Interviewer: Which surface of the target does this antibody Fv cover?

Designer: It covers a patch of strands, adjoining loops and a helix on a MoaD/ThiS family protein from a Solirubrobacterales bacterium. All structures and outcomes here come from comparing computed models, with nothing measured.

Interviewer: The target sequence is: MEVRIRLGSGIARFAKAPMLRLELPAGATVDDVYERLAAGHPELAPALRSALPVLRGVHVERGRQLAHGDEVALLAPVAGG

The starting heavy and light chains are: VH: QVQLQQSGAELVKPGASVKLSCKASGYTFTDYEINWVRQRPEQGLEWIGWIDSEFGYTQYNEKFKGKATLTTDTSSSTAYMQLSRLTSEDSAVYFCARSLTFPSLDYWGQGTLVTVSA VL: DIVMTQSPATLSVTPGDRVSLSCRASQSVKKYLHWYQQKSHESPRLLIKYANELASGIPSRFSGSGSGSDFTLSINSVEPEDVGVYYCQNYRLGPATFGAGTKLELK

In silico complex, binder last:
């Protein structure tokens, strides 16, 4: 299955592209997104430790199962909270 | 239909450089990465690296840093690999292959034979 | 680097046979394991992705199983056109690595 990853500005400055496409096995979760990005883009690994995953405007847990065509936003945490 | 058409065989002397090409057709070139793989009969298949066709970002197998340089030309939908300081150990078939963010290599070029001979 | 070990090195078969090819990873690759077929004088072709998902256009006689570190490619009824070398590939951690291949040949 194919998903899109939108990097928030606080994370995108470490990447060469603000939007990534990612192929995953069926049944993959948000945690798989973090692992695959760290493997393919090791320069992002430090930023990914604190990144918050958002699916369709809602914060989701890393165990959330993804579907083909989903877009996951990875956002830097808001300061103080 | 997706195709990766690679440049023709090369016969070169030790110490030289060679630039191999991989022309893509049948898909949106900038949506996928191009990987390069070396095949030597007794060493099997070795991943060299990949290049992002849209932005030119690269990742190399450490073994090939300083040996291989990957580039693209989006206007011609072509990926390139330059191999430098060639030795007889670099004699092999070199393949290009398409992937989406480094998972599976779904389409392969026909390969380019490089022979390094004194 | 993750070492991929394939066995057997060569498998001699008769058309119609059911065969299984083994691939073992030196550490867990979860489901990030792909299988390729390379026929004589051809480039590799993707057969199975993510251990068990058939690639586009691949006959249903091919199947894959396993997760973690032990994987199997199965052909439930070998055809003469299946002759070639079969490679497994890790793509979870570090550089992508390939097994040494299993050669499938006719008796």
């Amino acid at each position: 299955m194919e998903v899109r990853i939108r990097l928030g500005s606080g994370i995108a400055r470490f990447a060469k592209a603000p939007m990534l496409r990612l192929e995953l096995p069926a049944g993959a979760t948000v945690d798989d997104v973090y692992e695959r990005l760290a493997a393919g883009h090791p320069e992002l690994a430090p930023a990914l430790r604190s990144a918050l995953p958002v699916l369709r405007g809602v914060h989701v847990e890393r165990g959330r199962q993804l579907a083909h065509g989903d877009e996951v936003a990875l956002l830097a945490p808001v300061a103080g909270g | 239909q997706v195709q990766l058409q690679q440049s023709g065989a090369e016969l070169v002397k030790p110490g030289a450089s060679v630039k191999l090409s991989c022309k893509a057709s049948g898909y949106t070139f900038t949506d996928y990465e191009i990987n390069w793989v070396r095949q030597r009969p007794e060493q099997g298949l070795e991943w060299i690296g990949w290049i992002d066709s849209e932005f030119g970002y690269t990742q190399y197998n450490e073994k090939f840093k300083g040996k291989a340089t990957l580039t693209t030309d989006t206007s011609s939908s072509t990926a390139y690999m330059q191999l430098s300081r060639l030795t007889s150990e670099d004699s092999a078939v070199y393949f290009c292959a398409r992937s989406l963010t480094f998972p599976s290599l779904d389409y392969w070029g026909q390969g380019t034979l490089v022979t390094v001979s004194a | 680097d993750i070492v991929m070990t394939q066995s057997p090195a060569t498998l001699s078969v008769t058309p119609g046979d059911r065969v299984s090819l083994s691939c073992r990873a030196s550490q867990s690759v979860k489901k990030y394991l792909h299988w390729y077929q390379q026929k004589s004088h051809e480039s590799p072709r993707l057969l199975i992705k993510y251990a068990n998902e058939l690639a586009s256009g691949i006959p249903s006689r091919f199947s894959g199983s396993g997760s973690g570190s032990d994987f199997t490619l199965s052909i439930n009824s070998v055809e003469p056109e299946d002759v070639g070398v079969y490679y497994c590939q890790n793509y979870r951690l570090g550089p992508a690595t390939f097994g040494a291949g299993t050669k499938l040949e006719l008796k």

Where does each chain sit?

Designer: Numbering runs sequentially along each chain, without an antibody scheme. The heavy chain lies over the target's Glu2 and Arg21 to Glu23, reaching out to its Ala17 and Glu43. The light chain covers target Glu23 to Ala26 and the helix bearing Asp32, Glu35 and Arg36. Each mutant is compared with the baseline, the best design so far.

Interviewer: What does light-chain Tyr91Phe do?

Designer: It scores about level with the baseline and is not kept. This CDR-L3 residue hydrogen-bonds to target Arg36 through its backbone, which phenylalanine also does, so the hydroxyl appears dispensable.

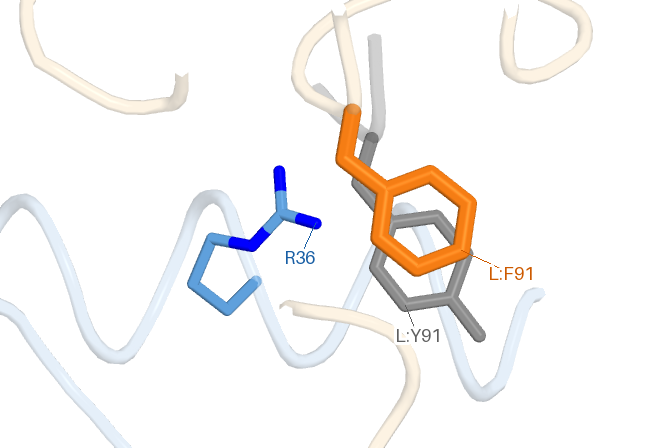
Light-chain Tyr91Phe beside target Arg36, with the old side chain gray, the new one orange and the target blue. Here and below, any dashes link polar atoms that lie close in one sampled model; the text goes by what most predictions agree on, which may be fewer bonds.

Interviewer: And its neighbour, light-chain Arg92Tyr?

Designer: That is predicted to be harmless, and the baseline stays. A salt bridge to target Glu35 becomes a hydrogen bond, while the packing there and the backbone bond to target Arg36 persist. Light-chain Tyr32 loses its bond to target Asp32. A positive charge seems optional here.

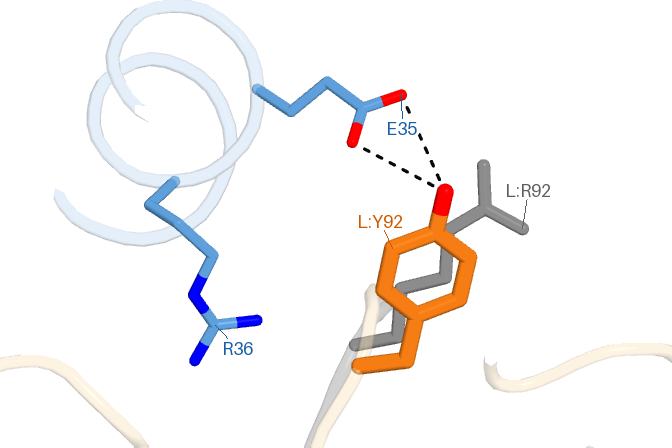
Light-chain Arg92Tyr with target Glu35 and Arg36.

Interviewer: What about heavy-chain Leu100Phe with light-chain Tyr32Leu, Tyr50Glu and Arg92Trp?

Designer: This mutant scores far below the baseline and is dropped. It cannot be placed reliably on the target, so its contacts are unknown. Both replaced tyrosines rest against target Pro25 in the baseline, and light-chain Glu50 might repel target Glu23, but no single edit can be blamed.

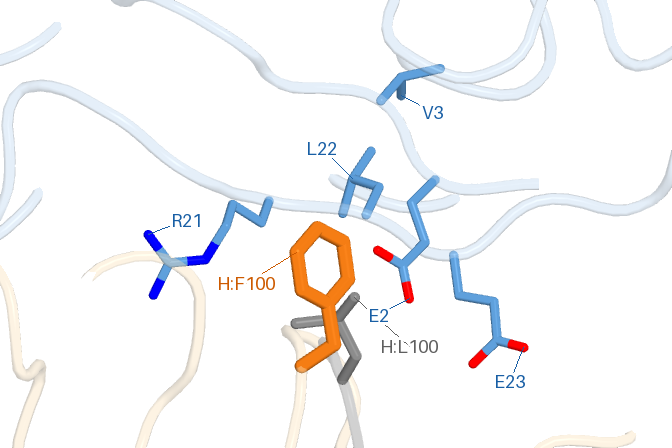
Heavy-chain Leu100Phe with target Glu2, Val3 and Arg21 to Glu23.

Interviewer: How does heavy-chain Phe55Tyr fare?

Designer: Predicted affinity is essentially unchanged, so it is not adopted. The CDR-H2 ring still lies against target Ala17 and now reaches Lys16 too, without evident benefit.

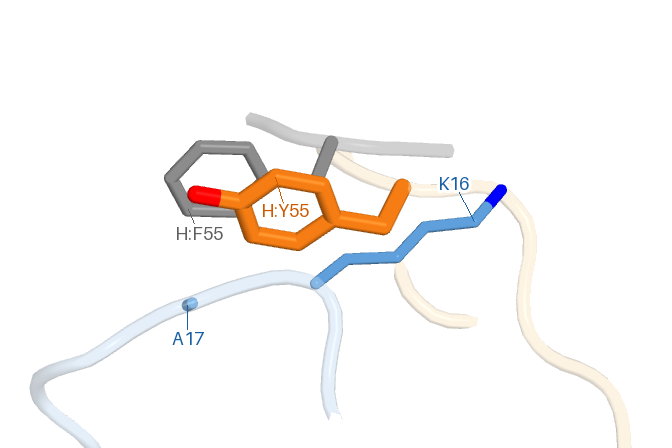
Heavy-chain Phe55Tyr beside target Lys16 and Ala17.

Interviewer: And heavy-chain Tyr57Val with Gln59Trp, in the same loop?

Designer: The pair is predicted to be harmful and is set aside. Heavy-chain Tyr57 nestles against target His41 and Glu43 and hydrogen-bonds to the latter, whereas valine hardly reaches the surface. The tryptophan finds target Pro42, and heavy-chain Phe102 trades its backbone bond to target Arg36 for packing. The new contacts may not repay those lost.

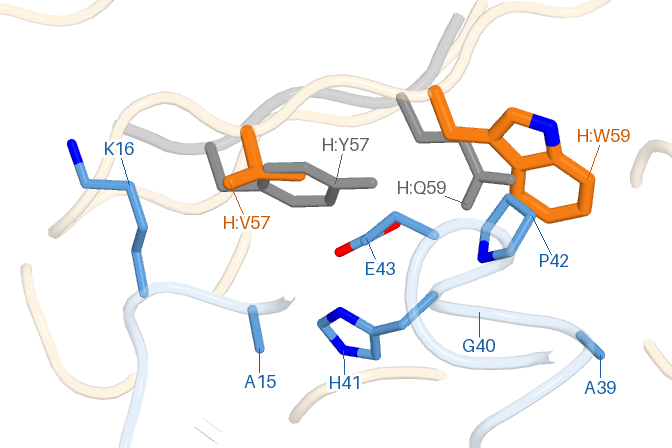
Heavy-chain Tyr57Val and Gln59Trp with target Ala15, Lys16 and Ala39 to Glu43.

Interviewer: What happens with light-chain Tyr91Lys and Arg92Trp?

Designer: Predicted affinity is lower, so the starting design remains the baseline. Both positions keep their backbone bonds to target Arg36. Tryptophan spreads over target Glu35, Arg36 and Ala39 but gives up the salt bridge, and contacts shift elsewhere in both chains. Lysine near the positive target Arg36 could be unfavorable, though the edits are not separated.

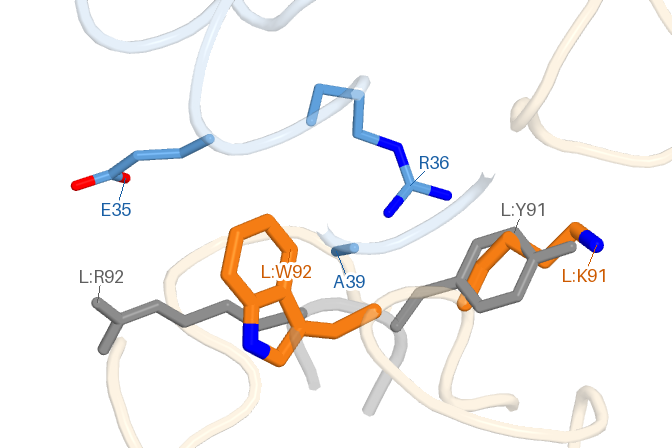
Light-chain Tyr91Lys and Arg92Trp with target Glu35, Arg36 and Ala39.

Interviewer: What about heavy-chain Phe55Tyr, Tyr57His, Leu100Tyr and Phe102Gln?

Designer: This mutant scores above the baseline and replaces it, carrying all four edits forward. In CDR-H3, Leu100 offers only packing, while Tyr100 both touches and hydrogen-bonds to target Glu2 and Arg21. Heavy-chain Tyr55 and His57 merely graze the target, and Gln102 holds no lasting contact. A ring with a polar tip plausibly suits those charged strand residues, but the gain belongs to the group.

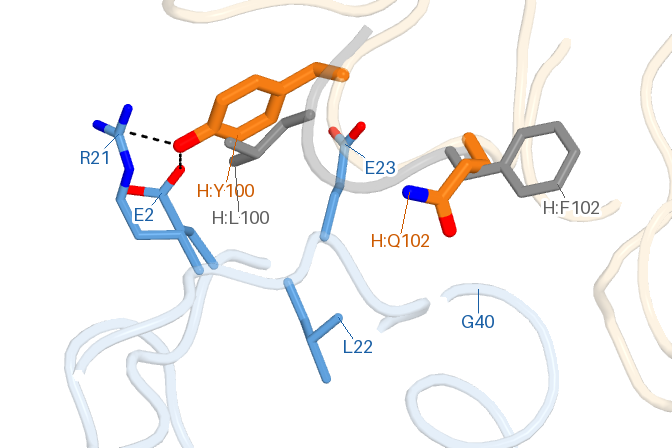
Heavy-chain Leu100Tyr and Phe102Gln with target Glu2, Arg21 to Glu23 and Gly40.

Interviewer: And heavy-chain Thr101Ser with light-chain Arg92Tyr?

Designer: Together they are predicted to be helpful, and both join the baseline. Serine keeps threonine's contact with target Leu22 and its bond to the Glu23 backbone, and also meets target Arg21. That arginine gains bonds to the backbones of heavy-chain Thr30 and Asp31 and a salt bridge to heavy-chain Glu54, while losing its bond to heavy-chain Tyr100. Light-chain Tyr92 hydrogen-bonds to target Glu35, and light-chain links to target Asp32 lapse. Perhaps the smaller serine lets the target arginine settle differently.

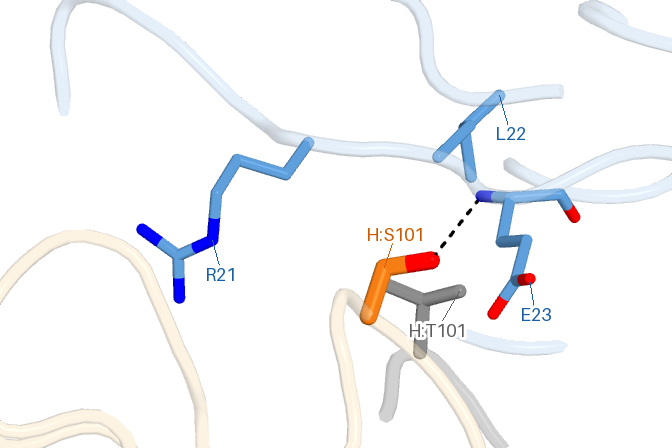
Heavy-chain Thr101Ser with target Arg21, Leu22 and Glu23.

Interviewer: What does heavy-chain Glu33Asn do?

Designer: Predicted affinity is higher, and this becomes the baseline. The CDR-H1 glutamate only brushes target Arg21 despite their opposite charges, whereas asparagine hydrogen-bonds to it. The arginine loses its contacts with heavy-chain Glu54 and Ser101, and heavy-chain His57 settles against target Lys16. A well-placed neutral amide seems more useful here than a poorly placed charge.

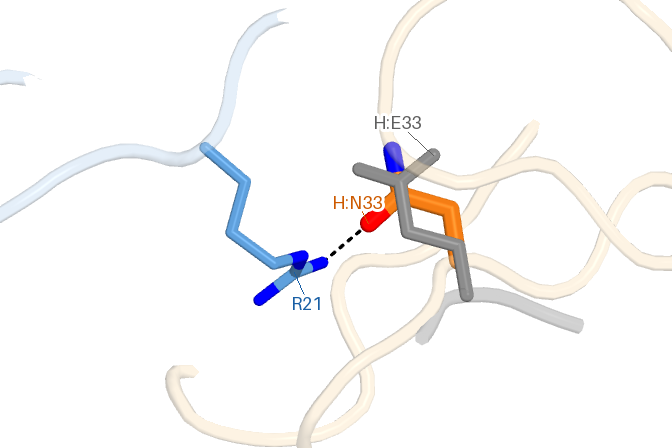
Heavy-chain Glu33Asn beside target Arg21.

Interviewer: How about heavy-chain Tyr100Gln with light-chain Lys49Asn?

Designer: The mutant scores far below the baseline and is discarded. Tyrosine spans target Glu2 and Arg21 to Glu23, but glutamine retains only Glu23. The light-chain framework lysine's salt bridge to target Glu23 disappears too. Heavy-chain Thr30, Asp31 and Asn33 lose their hydrogen bonds to target Arg21, although Asp31 forms a salt bridge instead. Either edit could contribute.

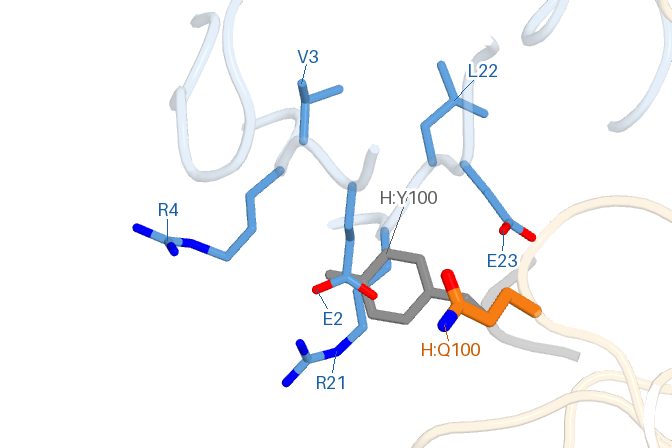
Heavy-chain Tyr100Gln with target Glu2 to Arg4 and Arg21 to Glu23.

Interviewer: And heavy-chain Tyr100Leu with light-chain Tyr50Arg?

Designer: That is predicted to be very harmful, and neither is kept. No dependable bound arrangement emerges, so I can only describe what is removed: the heavy-chain ring over the strands, and a CDR-L2 ring that lies along target Glu23 to Pro25 and bonds to the Glu23 backbone.

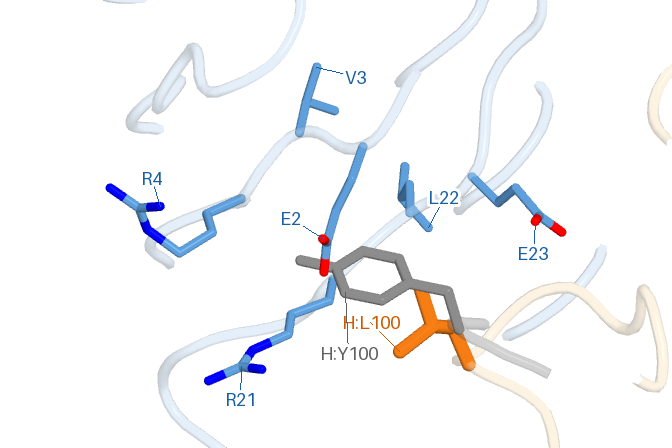
Heavy-chain Tyr100Leu with target Glu2 to Arg4 and Arg21 to Glu23.

Interviewer: What of heavy-chain Tyr55Ile and Tyr100Ser with light-chain Tyr32Asp and Glu53Tyr?

Designer: Predicted affinity is much lower, and the baseline stands. The modelled complex is too uncertain to show new contacts. In the baseline, these tyrosines cover target Ala17 and Pro18, the strands, and Pro25 and Arg36, while light-chain Glu53 bonds to the target Ala26 backbone. Losing so much aromatic surface is a possible cause.

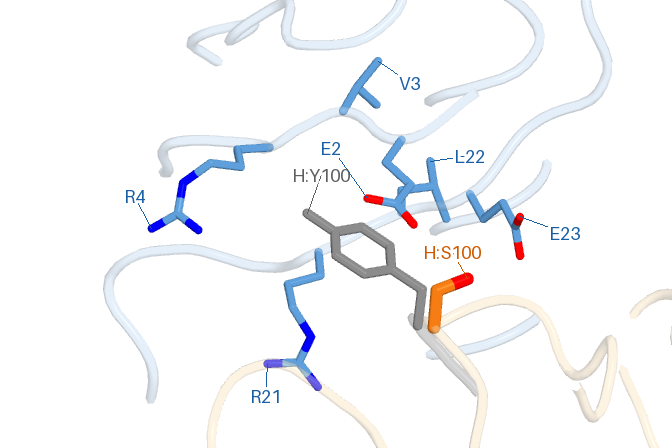
Heavy-chain Tyr100Ser, laid onto the baseline pose, with target Glu2 to Arg4 and Arg21 to Glu23.

Interviewer: What does heavy-chain Tyr100Leu do alone?

Designer: It scores far below the baseline, so tyrosine stays. Leucine still touches target Glu2 and Glu23 but lets go of Arg21 and Leu22. Target Arg21 also loses its bonds to heavy-chain Thr30 and Asn33 and its salt bridge to Asp52, pairing with heavy-chain Asp31 instead. This isolates the position, and suggests that the ring holds the arginine where its other partners can reach it.

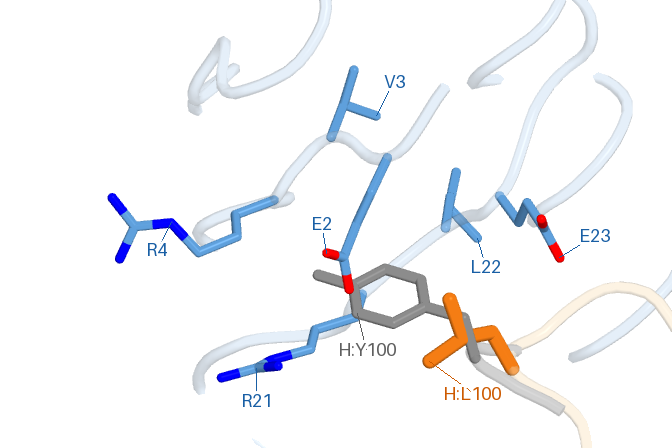
Heavy-chain Tyr100Leu beside target Glu2 to Arg4 and Arg21 to Glu23.

Interviewer: And light-chain Tyr92Arg?

Designer: The reversal is predicted to be harmless, and the baseline keeps tyrosine. Arginine restores the salt bridge to target Glu35 but brings like charge near target Arg36, effects that may cancel. The backbone bond survives. This hints that heavy-chain Thr101Ser drives the earlier paired gain, though it never appears alone.

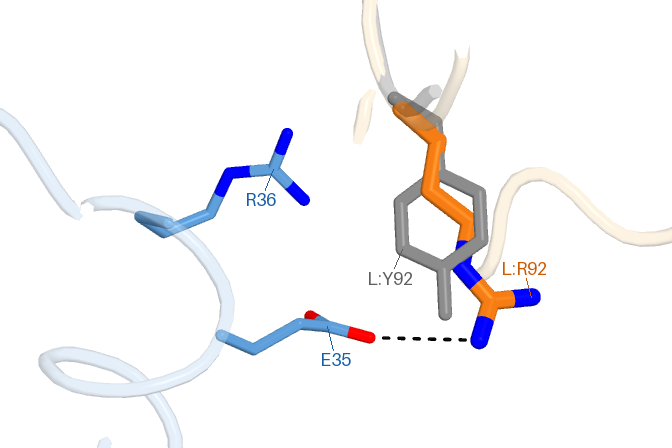
Light-chain Tyr92Arg with target Glu35 and Arg36.

Interviewer: What about heavy-chain Tyr32Asp and Tyr100Asn with light-chain Lys31Asp and Tyr50Thr?

Designer: Predicted affinity is far lower, and none is retained. The mutant has no trustworthy placement. Heavy-chain Tyr32 and light-chain Lys31 only skim the target in the baseline, so losing the other two rings is the likelier cause, although added acids near target Glu2 and Glu23 might also matter.

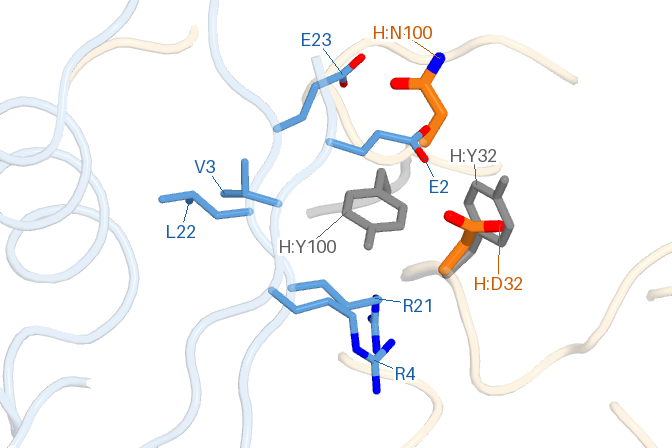
Heavy-chain Tyr100Asn and Tyr32Asp, laid onto the baseline pose, with target Glu2 to Arg4 and Arg21 to Glu23.

Interviewer: Which design is best overall?

Designer: The one with heavy-chain Glu33Asn, Phe55Tyr, Tyr57His, Leu100Tyr, Thr101Ser and Phe102Gln, plus light-chain Arg92Tyr. It scores far above the start, and its interface is predicted with confidence.

Its sequence is: VH: QVQLQQSGAELVKPGASVKLSCKASGYTFTDYNINWVRQRPEQGLEWIGWIDSEYGHTQYNEKFKGKATLTTDTSSSTAYMQLSRLTSEDSAVYFCARSYSQPSLDYWGQGTLVTVSA VL: DIVMTQSPATLSVTPGDRVSLSCRASQSVKKYLHWYQQKSHESPRLLIKYANELASGIPSRFSGSGSGSDFTLSINSVEPEDVGVYYCQNYYLGPATFGAGTKLELK

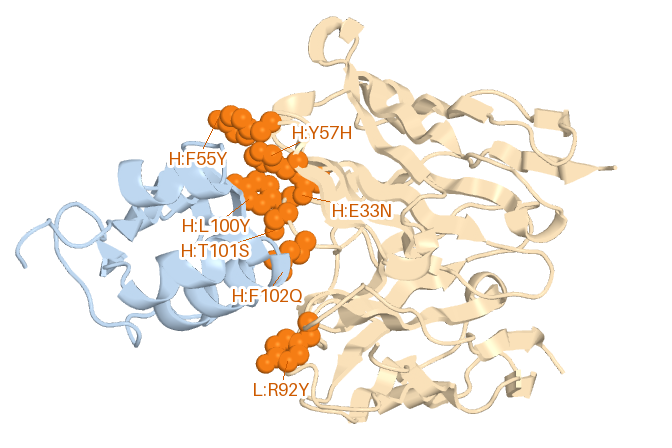
The whole final complex, with the target pale blue, the binder pale orange and side chains that differ from the start as orange spheres.

Interviewer: So what does this target want from a binder?

Designer: The predictions favor surrounding target Arg21, with tyrosine at heavy-chain 100 and asparagine at heavy-chain 33, each supported by a single edit. Heavy-chain Asp52 supplies the countercharge, and a small Ser101 bonds to the target strand's backbone.

On the light chain, they favor keeping Tyr32 and Tyr50 around target Pro25, and Lys49 opposite target Glu23, though that evidence comes from combined edits. Light-chain 91 and 92 hold target Arg36 through their backbones and allow some choice: tyrosine or phenylalanine at the first, arginine or tyrosine at the second.

The predictions argue against the light-chain Lys91 and Trp92 pair, the heavy-chain Val57 and Trp59 pair, stripping several interface tyrosines at once and, most clearly, shrinking heavy-chain Tyr100.